Recognizing a helical surface with a nanobody

A surface built from helices poses a mixed chemical problem. Nonpolar side chains lie beside charged and hydrogen-bonding ones, and a binder must cover the first kind without leaving the second short of partners. Here the surface belongs to a putative DNA-binding transcriptional regulator from Enterobacterales, and the binder is a nanobody. All structures and outcomes below are computed predictions, untested by experiment.

Target sequence: MIAAWTGRDAGDTQMILHTHALLGEVLAFRLGRETILLRTGWTQFDAQKTEQIFEVITCHIDFILHGLSQRSLG

Starting nanobody: EVQLVESGGGLVQAGGSLRLSCAASGRTFRIVVMGWFRQAPGKERTFVARIFIPSGSTYYADSVKGRFTISRDNAKNTVYLQMNSLKPEDTAIYYCAAFSFDLYTGLSTYWGQGTQVTVSS

Predicted starting complex, target first:
């Protein structure tokens, strides 16, 4: 999934682990809702709160794609 | 669901230019990356270029860097690939792709049907 967008091999172990880590943080926001409410002080999830979570994960996607595209340095 | 429709392919002489378009429709507000891939005859599909939809940042495969430019039109959820200085080696079916994220359904990649680009010498 992510590997194709970087031009890297999808079977590369590092690409598999990066994909797994990204799926893990998506899952954490789905399953850890009570912890998120407690830590942020939010009383509920609404559209604006959901958009903030989307922006964070989107930012991580940008960082991961940028970093993996430049890992040829080693 | 997201649907992607490519257009702008065709026949062009080496050294010429083409501009490909890809229009996204459906649930497009969760698209985070759009880009182009290509498949030459007898070869596997390979990455060409991507654009990160929120920031507009771009990345190119080495083989097209300096010759191809990816851009977008946020008003229409359309991305473009400007292809200059075309070579016979650029002959391929060009596919538009979109990478989306939804908090409940996770990560998804969507593909267009492809548009043929043929560069004659």
């Amino acid at each position: 999934m992510i590997a194709a967008w970087t031009g890297r091999d999808a079977g590369d172990t590092q690409m598999i682990l990066h994909t797994h880590a990204l799926l893990g943080e998506v899952l954490a926001f789905r399953l850890g809702r009570e912890t998120i409410l407690l830590r942020t002080g939010w009383t509920q999830f609404d559209a604006q709160k959901t958009e903030q979570i989307f922006e964070v994960i989107t930012c991580h996607i940008d960082f991961i794609l940028h970093g993996l595209s430049q890992r040829s340095l080693g | 669901e997201v649907q992607l429709v490519e257009s702008g392919g065709g026949l062009v002489q080496a050294g010429g230019s083409l501009r490909l378009s890809c229009a996204a429709s459906g649930r497009t507000f969760r698209i985070v990356v759009m880009g182009w891939f290509r498949q030459a005859p007898g070869k596997e599909r390979t990455f060409v270029a991507r654009i990160f939809i929120p920031s507009g940042s771009t990345y190119y495969a080495d083989s097209v860097k300096g010759r191809f430019t990816i851009s977008r039109d946020n008003a229409k959820n359309t991305v473009y690939l400007q292809m200059n200085s075309l070579k016979p080696e650029d002959t391929a079916i060009y596919y538009c792709a979109a990478f989306s994220f939804d908090l409940y359904t996770g990560l998804s990649t969507y593909w267009g049907q492809g548009t043929q680009v043929t560069v004659s010498s």

Residues are numbered sequentially along each chain, not by an antibody scheme. Substitutions are always in the binder. Each trial is compared with the template, the best design so far, which is initially the starting nanobody.

Trial 1 is F52S/Y59S/T109L. In CDR2, F52 packs against target T58 and D62, and Y59 rests on target S69 and hydrogen-bonds to its backbone. T109 in CDR3 grazes target M1 and W5. The predicted change in binding is a decrease. No reliable complex emerges, perhaps because two serines cannot cover the surface that two rings did.

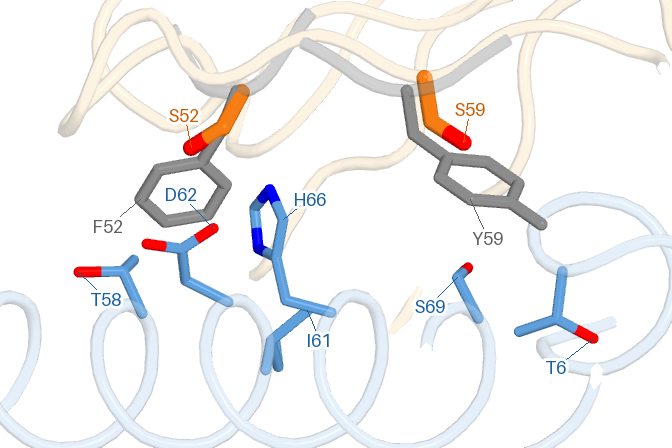
F52S and Y59S near target T58, D62 and S69, with old side chains gray, new ones orange and target residues blue. Dashes in these pictures mark polar contacts in a single prediction; the text goes by what most predictions agree on, which may be fewer bonds.

Trial 2 is P54G/Y104E. P54 in CDR2 skims target T58, while Y104 in CDR3 hydrogen-bonds to target R33 and, through its backbone, to target R30. Modelled with the target, the variant seems no different as a binder, and the template stands. G54 has no lasting contact and E104 only brushes target R30. A new backbone hydrogen bond from binder L103 to that arginine may offset the losses.

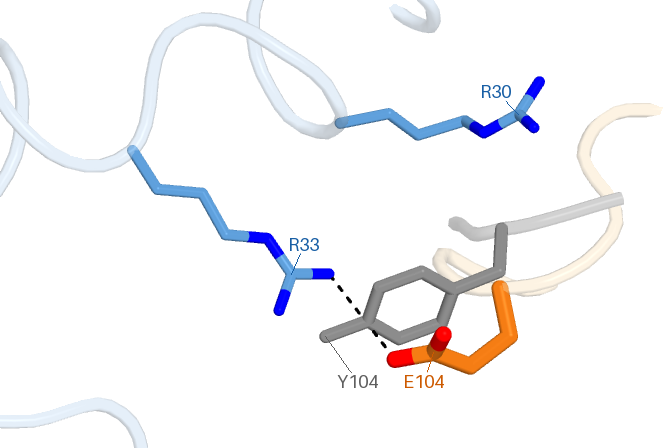
Y104E beside target R30 and R33.

Trial 3, L103K/L107N, changes two CDR3 leucines. L103 lies against target I53, and L107 against target M1, L22 and L23. The pair seems to hurt predicted binding badly, leaving no dependable pose. A charge and an amide are probably poor partners for these nonpolar side chains.

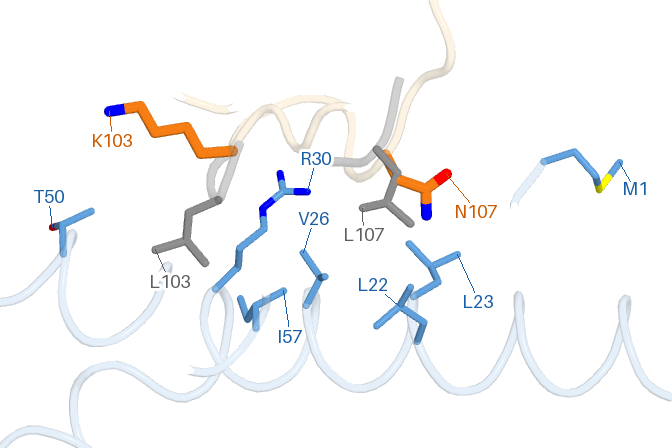
L103K and L107N with target M1, L22, L23, V26 and T50.

Trial 4 is P54S/A97F/A98I. P54 lightly touches target T58. In CDR3, A97 packs against target W5 and A98 just reaches it. According to the model, the set probably lowers affinity, and its placement is uncertain. Larger side chains may crowd the tryptophan, though the three effects cannot be separated.

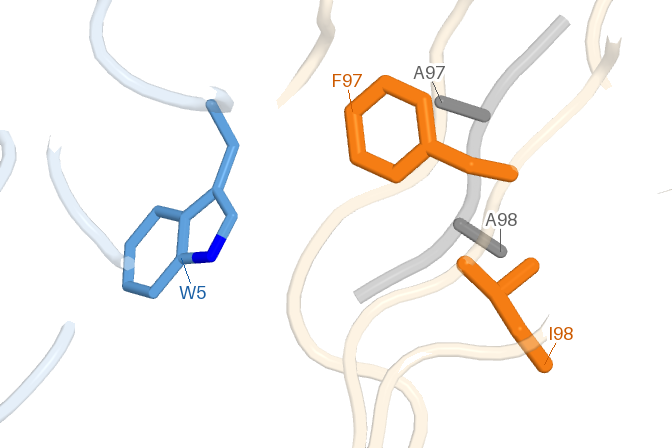
A97F and A98I next to target W5.

Trial 5 is F52I/F101L/L107I. F52 covers target T58 and D62, F101 in CDR3 meets target V26, F54 and I57, and L107 meets target M1, L22 and L23. The predicted outlook is likely neutral, so the template is unchanged. L101 and I107 keep the same partners, I52 retains only target D62, and binder S55 gains a hydrogen bond to that aspartate. These positions appear to tolerate some variety in nonpolar shape.

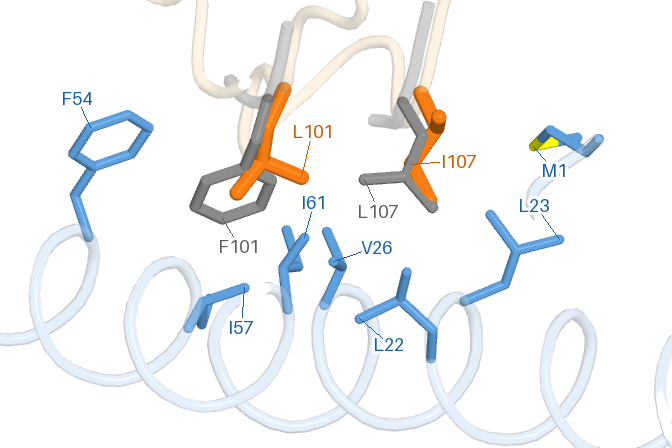
F101L and L107I among target L22, L23, V26, F54 and I57.

Trial 6 is V32N/G35I/F99D. In CDR1, V32 packs against target F54 and T58, and G35 grazes target W5. F99 in CDR3 contacts target M1, W5 and I61. The computed change in binding is a large decrease, with no credible complex. Burying a carboxylate among nonpolar groups is a plausible cause, as are the amide at 32 and the bulk at 35.

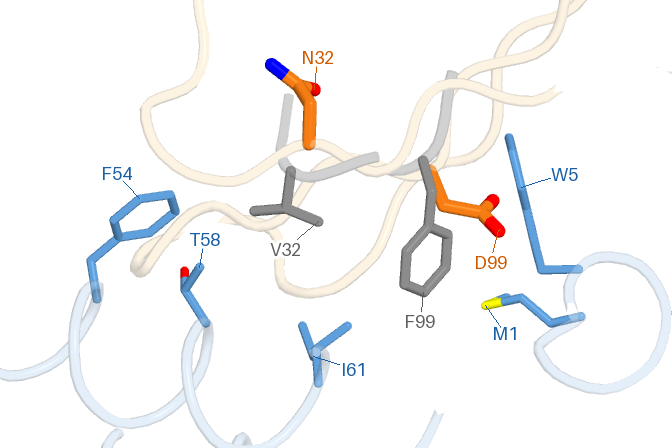
F99D and V32N laid onto the template's pose, near target M1, W5, F54, T58 and I61.

Trial 7 is S57R/F101Y. S57 in CDR2 hardly reaches target D62, and F101 sits against target V26, F54 and I57. In the modelled complex the variant appears a much stronger binder, and it becomes the template. R57 forms a salt bridge with target D62 and lies against target H66, while Y101 preserves the ring's contacts. Binder L107 also trades target L23 for V26. The new charge pair is the most visible explanation, but neither substitution is tested alone.

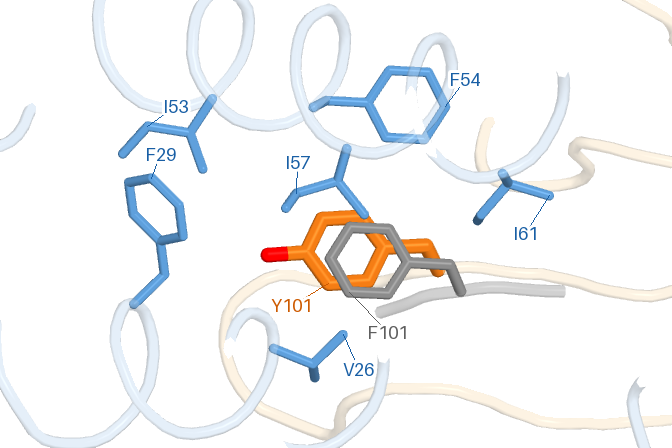
F101Y with target V26, F54 and I57.

Trial 8 is G35N/Y59F. G35 lies at the edge of target W5, and Y59 hydrogen-bonds to the backbone of target S69. Together the changes seem to damage predicted binding severely, and no trustworthy pose results. Phenylalanine lacks the tyrosine hydroxyl, but the asparagine could equally be responsible, since it needs room that glycine does not.

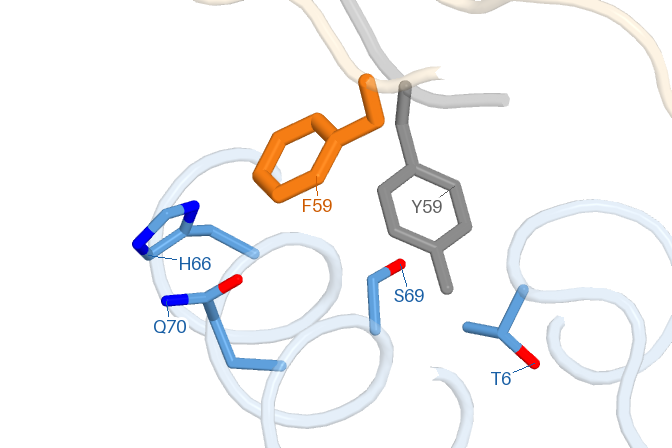
Y59F near target H66, S69 and Q70.

Trial 9 is G35K/F52Y, where G35 borders target W5 and F52 covers target T58 and D62. The model suggests that affinity probably falls sharply, and it finds no convincing arrangement. Isoleucine, asparagine and lysine at 35 have now all accompanied large losses. This suggests little room there, although each came with other substitutions.

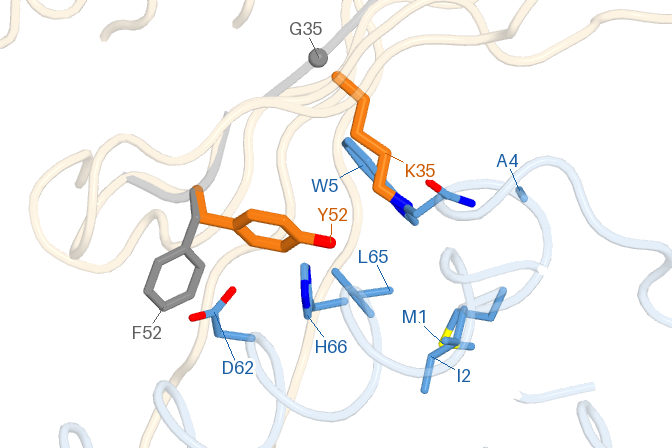
F52Y and G35K laid onto the template's pose, near target A4, W5, D62 and L65.

Trial 10 is A97F/L107P. A97 touches target W5, and L107 now packs against target L22 and V26. The predicted outlook is strongly negative, without a settled pose. As in trial 4, phenylalanine at 97 may obstruct the tryptophan, and proline may also distort CDR3 while removing the leucine's reach.

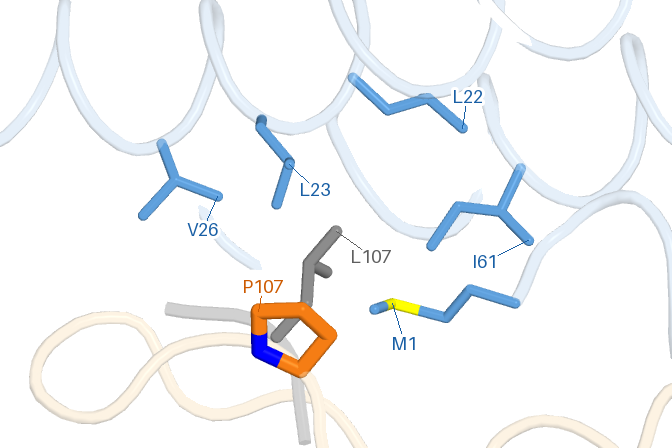
L107P facing target L22, L23 and V26.

Trial 11 is F52M/F99M/L103M. F52 contacts target T58 and D62, F99 contacts target M1, W5 and I61, and L103 contacts target F29, T50 and I53. The predicted change in binding is an increase, and all three are carried forward. M52 spans target I61, D62 and L65, M99 meets target I2 and W5, and M103 reaches target R33, F45, T50 and I53. Binder P54 settles on target T58, and binder S55 hydrogen-bonds to target D62. Flexible nonpolar chains may follow this surface more closely, though the gain belongs to the set.

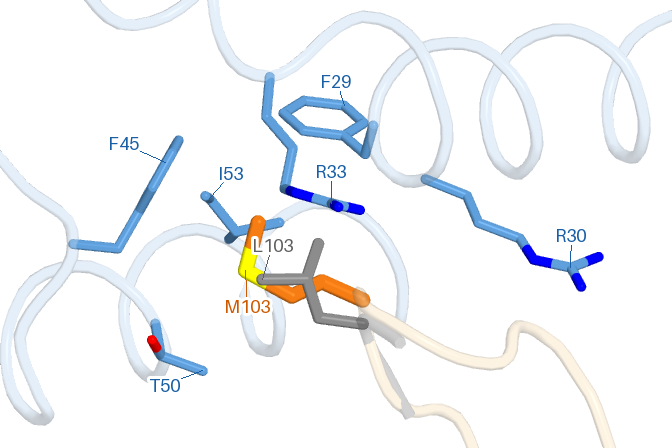
L103M among target F29, R33, F45, T50 and I53.

Trial 12 is R30T/A97S. Binder R30 in CDR1 rests on target F54, having lost its starting salt bridge to target E51, and A97 touches target W5. The modelled variant seems to bind about as well as the template, which is retained. T30 only grazes target F54, while S97 still packs against the tryptophan. The long arginine appears dispensable, and serine is presumably small enough to fit.

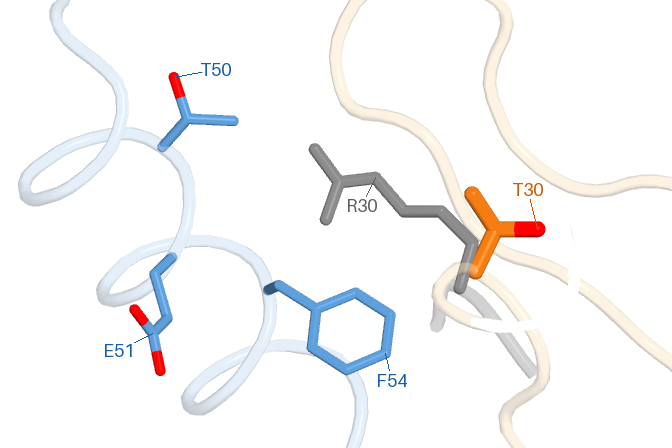
R30T near target E51 and F54.

Trial 13 is R57Y/Y101D. R57 pairs with target D62 and both packs against and hydrogen-bonds to target H66, while Y101 covers target V26, F54 and I57. The changes seem to hurt predicted binding greatly. Y57 scarcely touches target D62. D101 abandons the nonpolar patch for a salt bridge with target R30, and binder R30 ends up near that same positive charge. The new ion pair evidently does not repay the lost pair and packing.

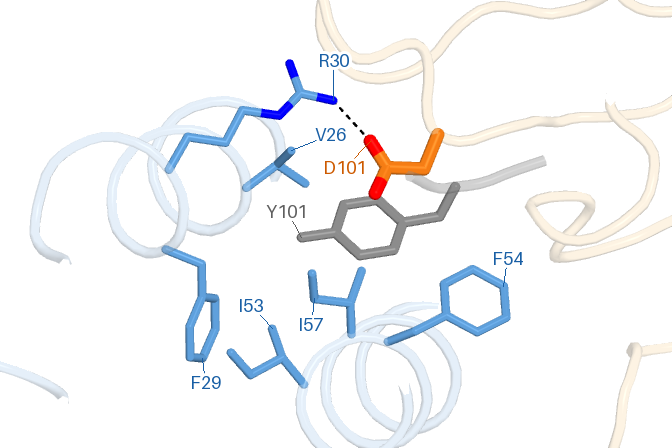
Y101D with target V26, R30, F54 and I57.

Trial 14 is V32S/R50M/A98E. V32 packs against target F54, T58 and I61, and A98 grazes target W5. R50 in CDR2 lies against target W5 and L65, hydrogen-bonding to both backbones and to target S69. By the model's estimate, the set probably lowers affinity. M50 keeps the packing but loses the hydrogen bonds, S32 has no stable partner, and E98 remains marginal. The lost bonds and the missing valine contacts may both matter.

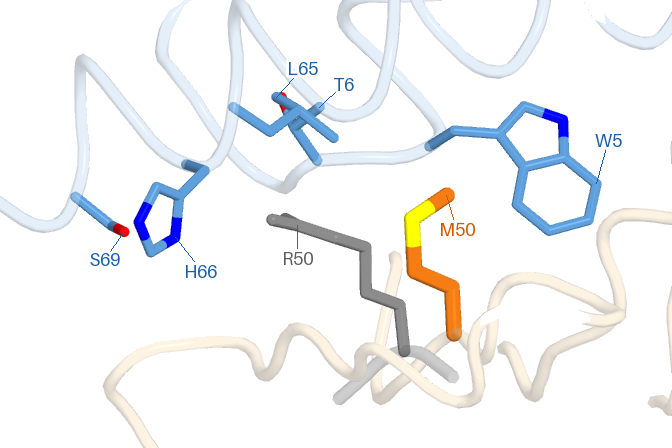
R50M beside target W5, L65 and S69.

Trial 15 is R30K/A97D, where binder R30 leans on target F54 and A97 on target W5. The computed outlook is likely negative. K30 barely reaches target F54, D97 stays against the tryptophan, and binder F47 and M52 lose target G7 and L65, respectively. Since T30 and S97 were tolerated, the likelier cause is the cost of stripping water from the aspartate.

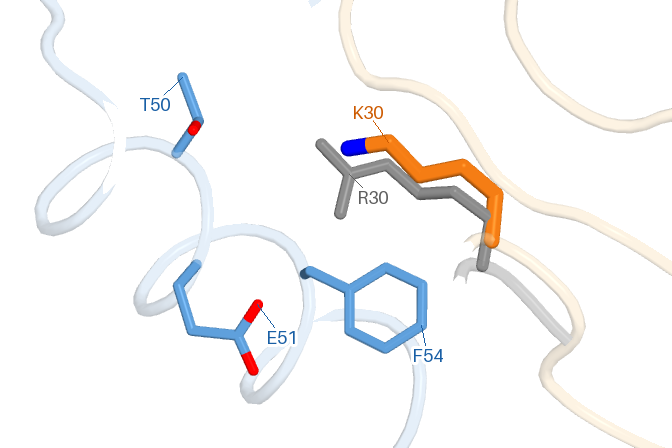
R30K near target E51 and F54.

Trial 16 is P54L/Y59W. P54 packs against target T58, and Y59 rests on target S69 and hydrogen-bonds to its backbone. The predicted change in binding is an increase, and the variant becomes the template. L54 reaches target E55 as well as T58. W59 gives up the hydrogen bond but spreads across target H66, S69 and Q70. Broader coverage probably explains the joint gain, and the tyrosine hydroxyl appears not to be essential.

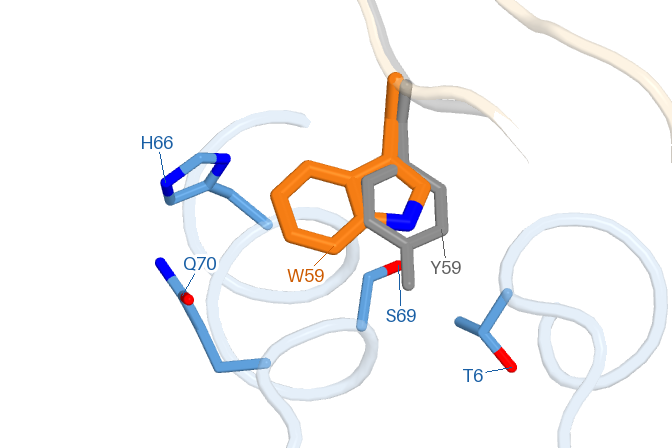
Y59W against target H66, S69 and Q70.

The best design overall is thus F52M/P54L/S57R/Y59W/F99M/F101Y/L103M. It is predicted to bind far better than the starting nanobody, with a confidently modelled interface.

Final nanobody: EVQLVESGGGLVQAGGSLRLSCAASGRTFRIVVMGWFRQAPGKERTFVARIMILSGRTWYADSVKGRFTISRDNAKNTVYLQMNSLKPEDTAIYYCAAMSYDMYTGLSTYWGQGTQVTVSS

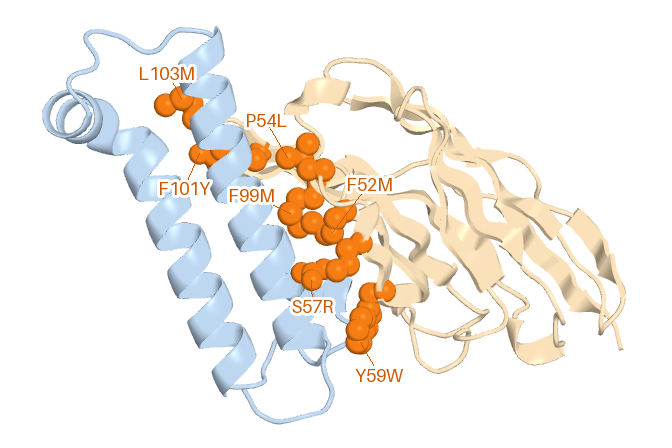
The final complex, with the target pale blue, the binder pale orange and the side chains that differ from the start as orange spheres.

For this target, the predictions favor a close, largely nonpolar enclosure of its W5, supplied by binder V33, F37, F47, R50, A97 and M99. They favor glycine at binder position 35 and a small, uncharged residue at 97. The nonpolar faces of the target helices call for hydrophobic binder side chains at 32, 52, 54, 101, 103 and 107, with methionine at 52, 99 and 103 predicted to work well in combination. A broad ring suits binder position 59, over target H66, S69 and Q70.

The favored polar contacts have specific partners: binder R50 with the backbones of target W5 and L65, and binder R57 with target D62. Binder positions 30 and 104 appear more forgiving. Because substitutions were tried in groups, each preference is an inference, but the predictions disfavor bulk at 35 and 97, charge at 97, 99, 101 and 103, and asparagine or proline at 107.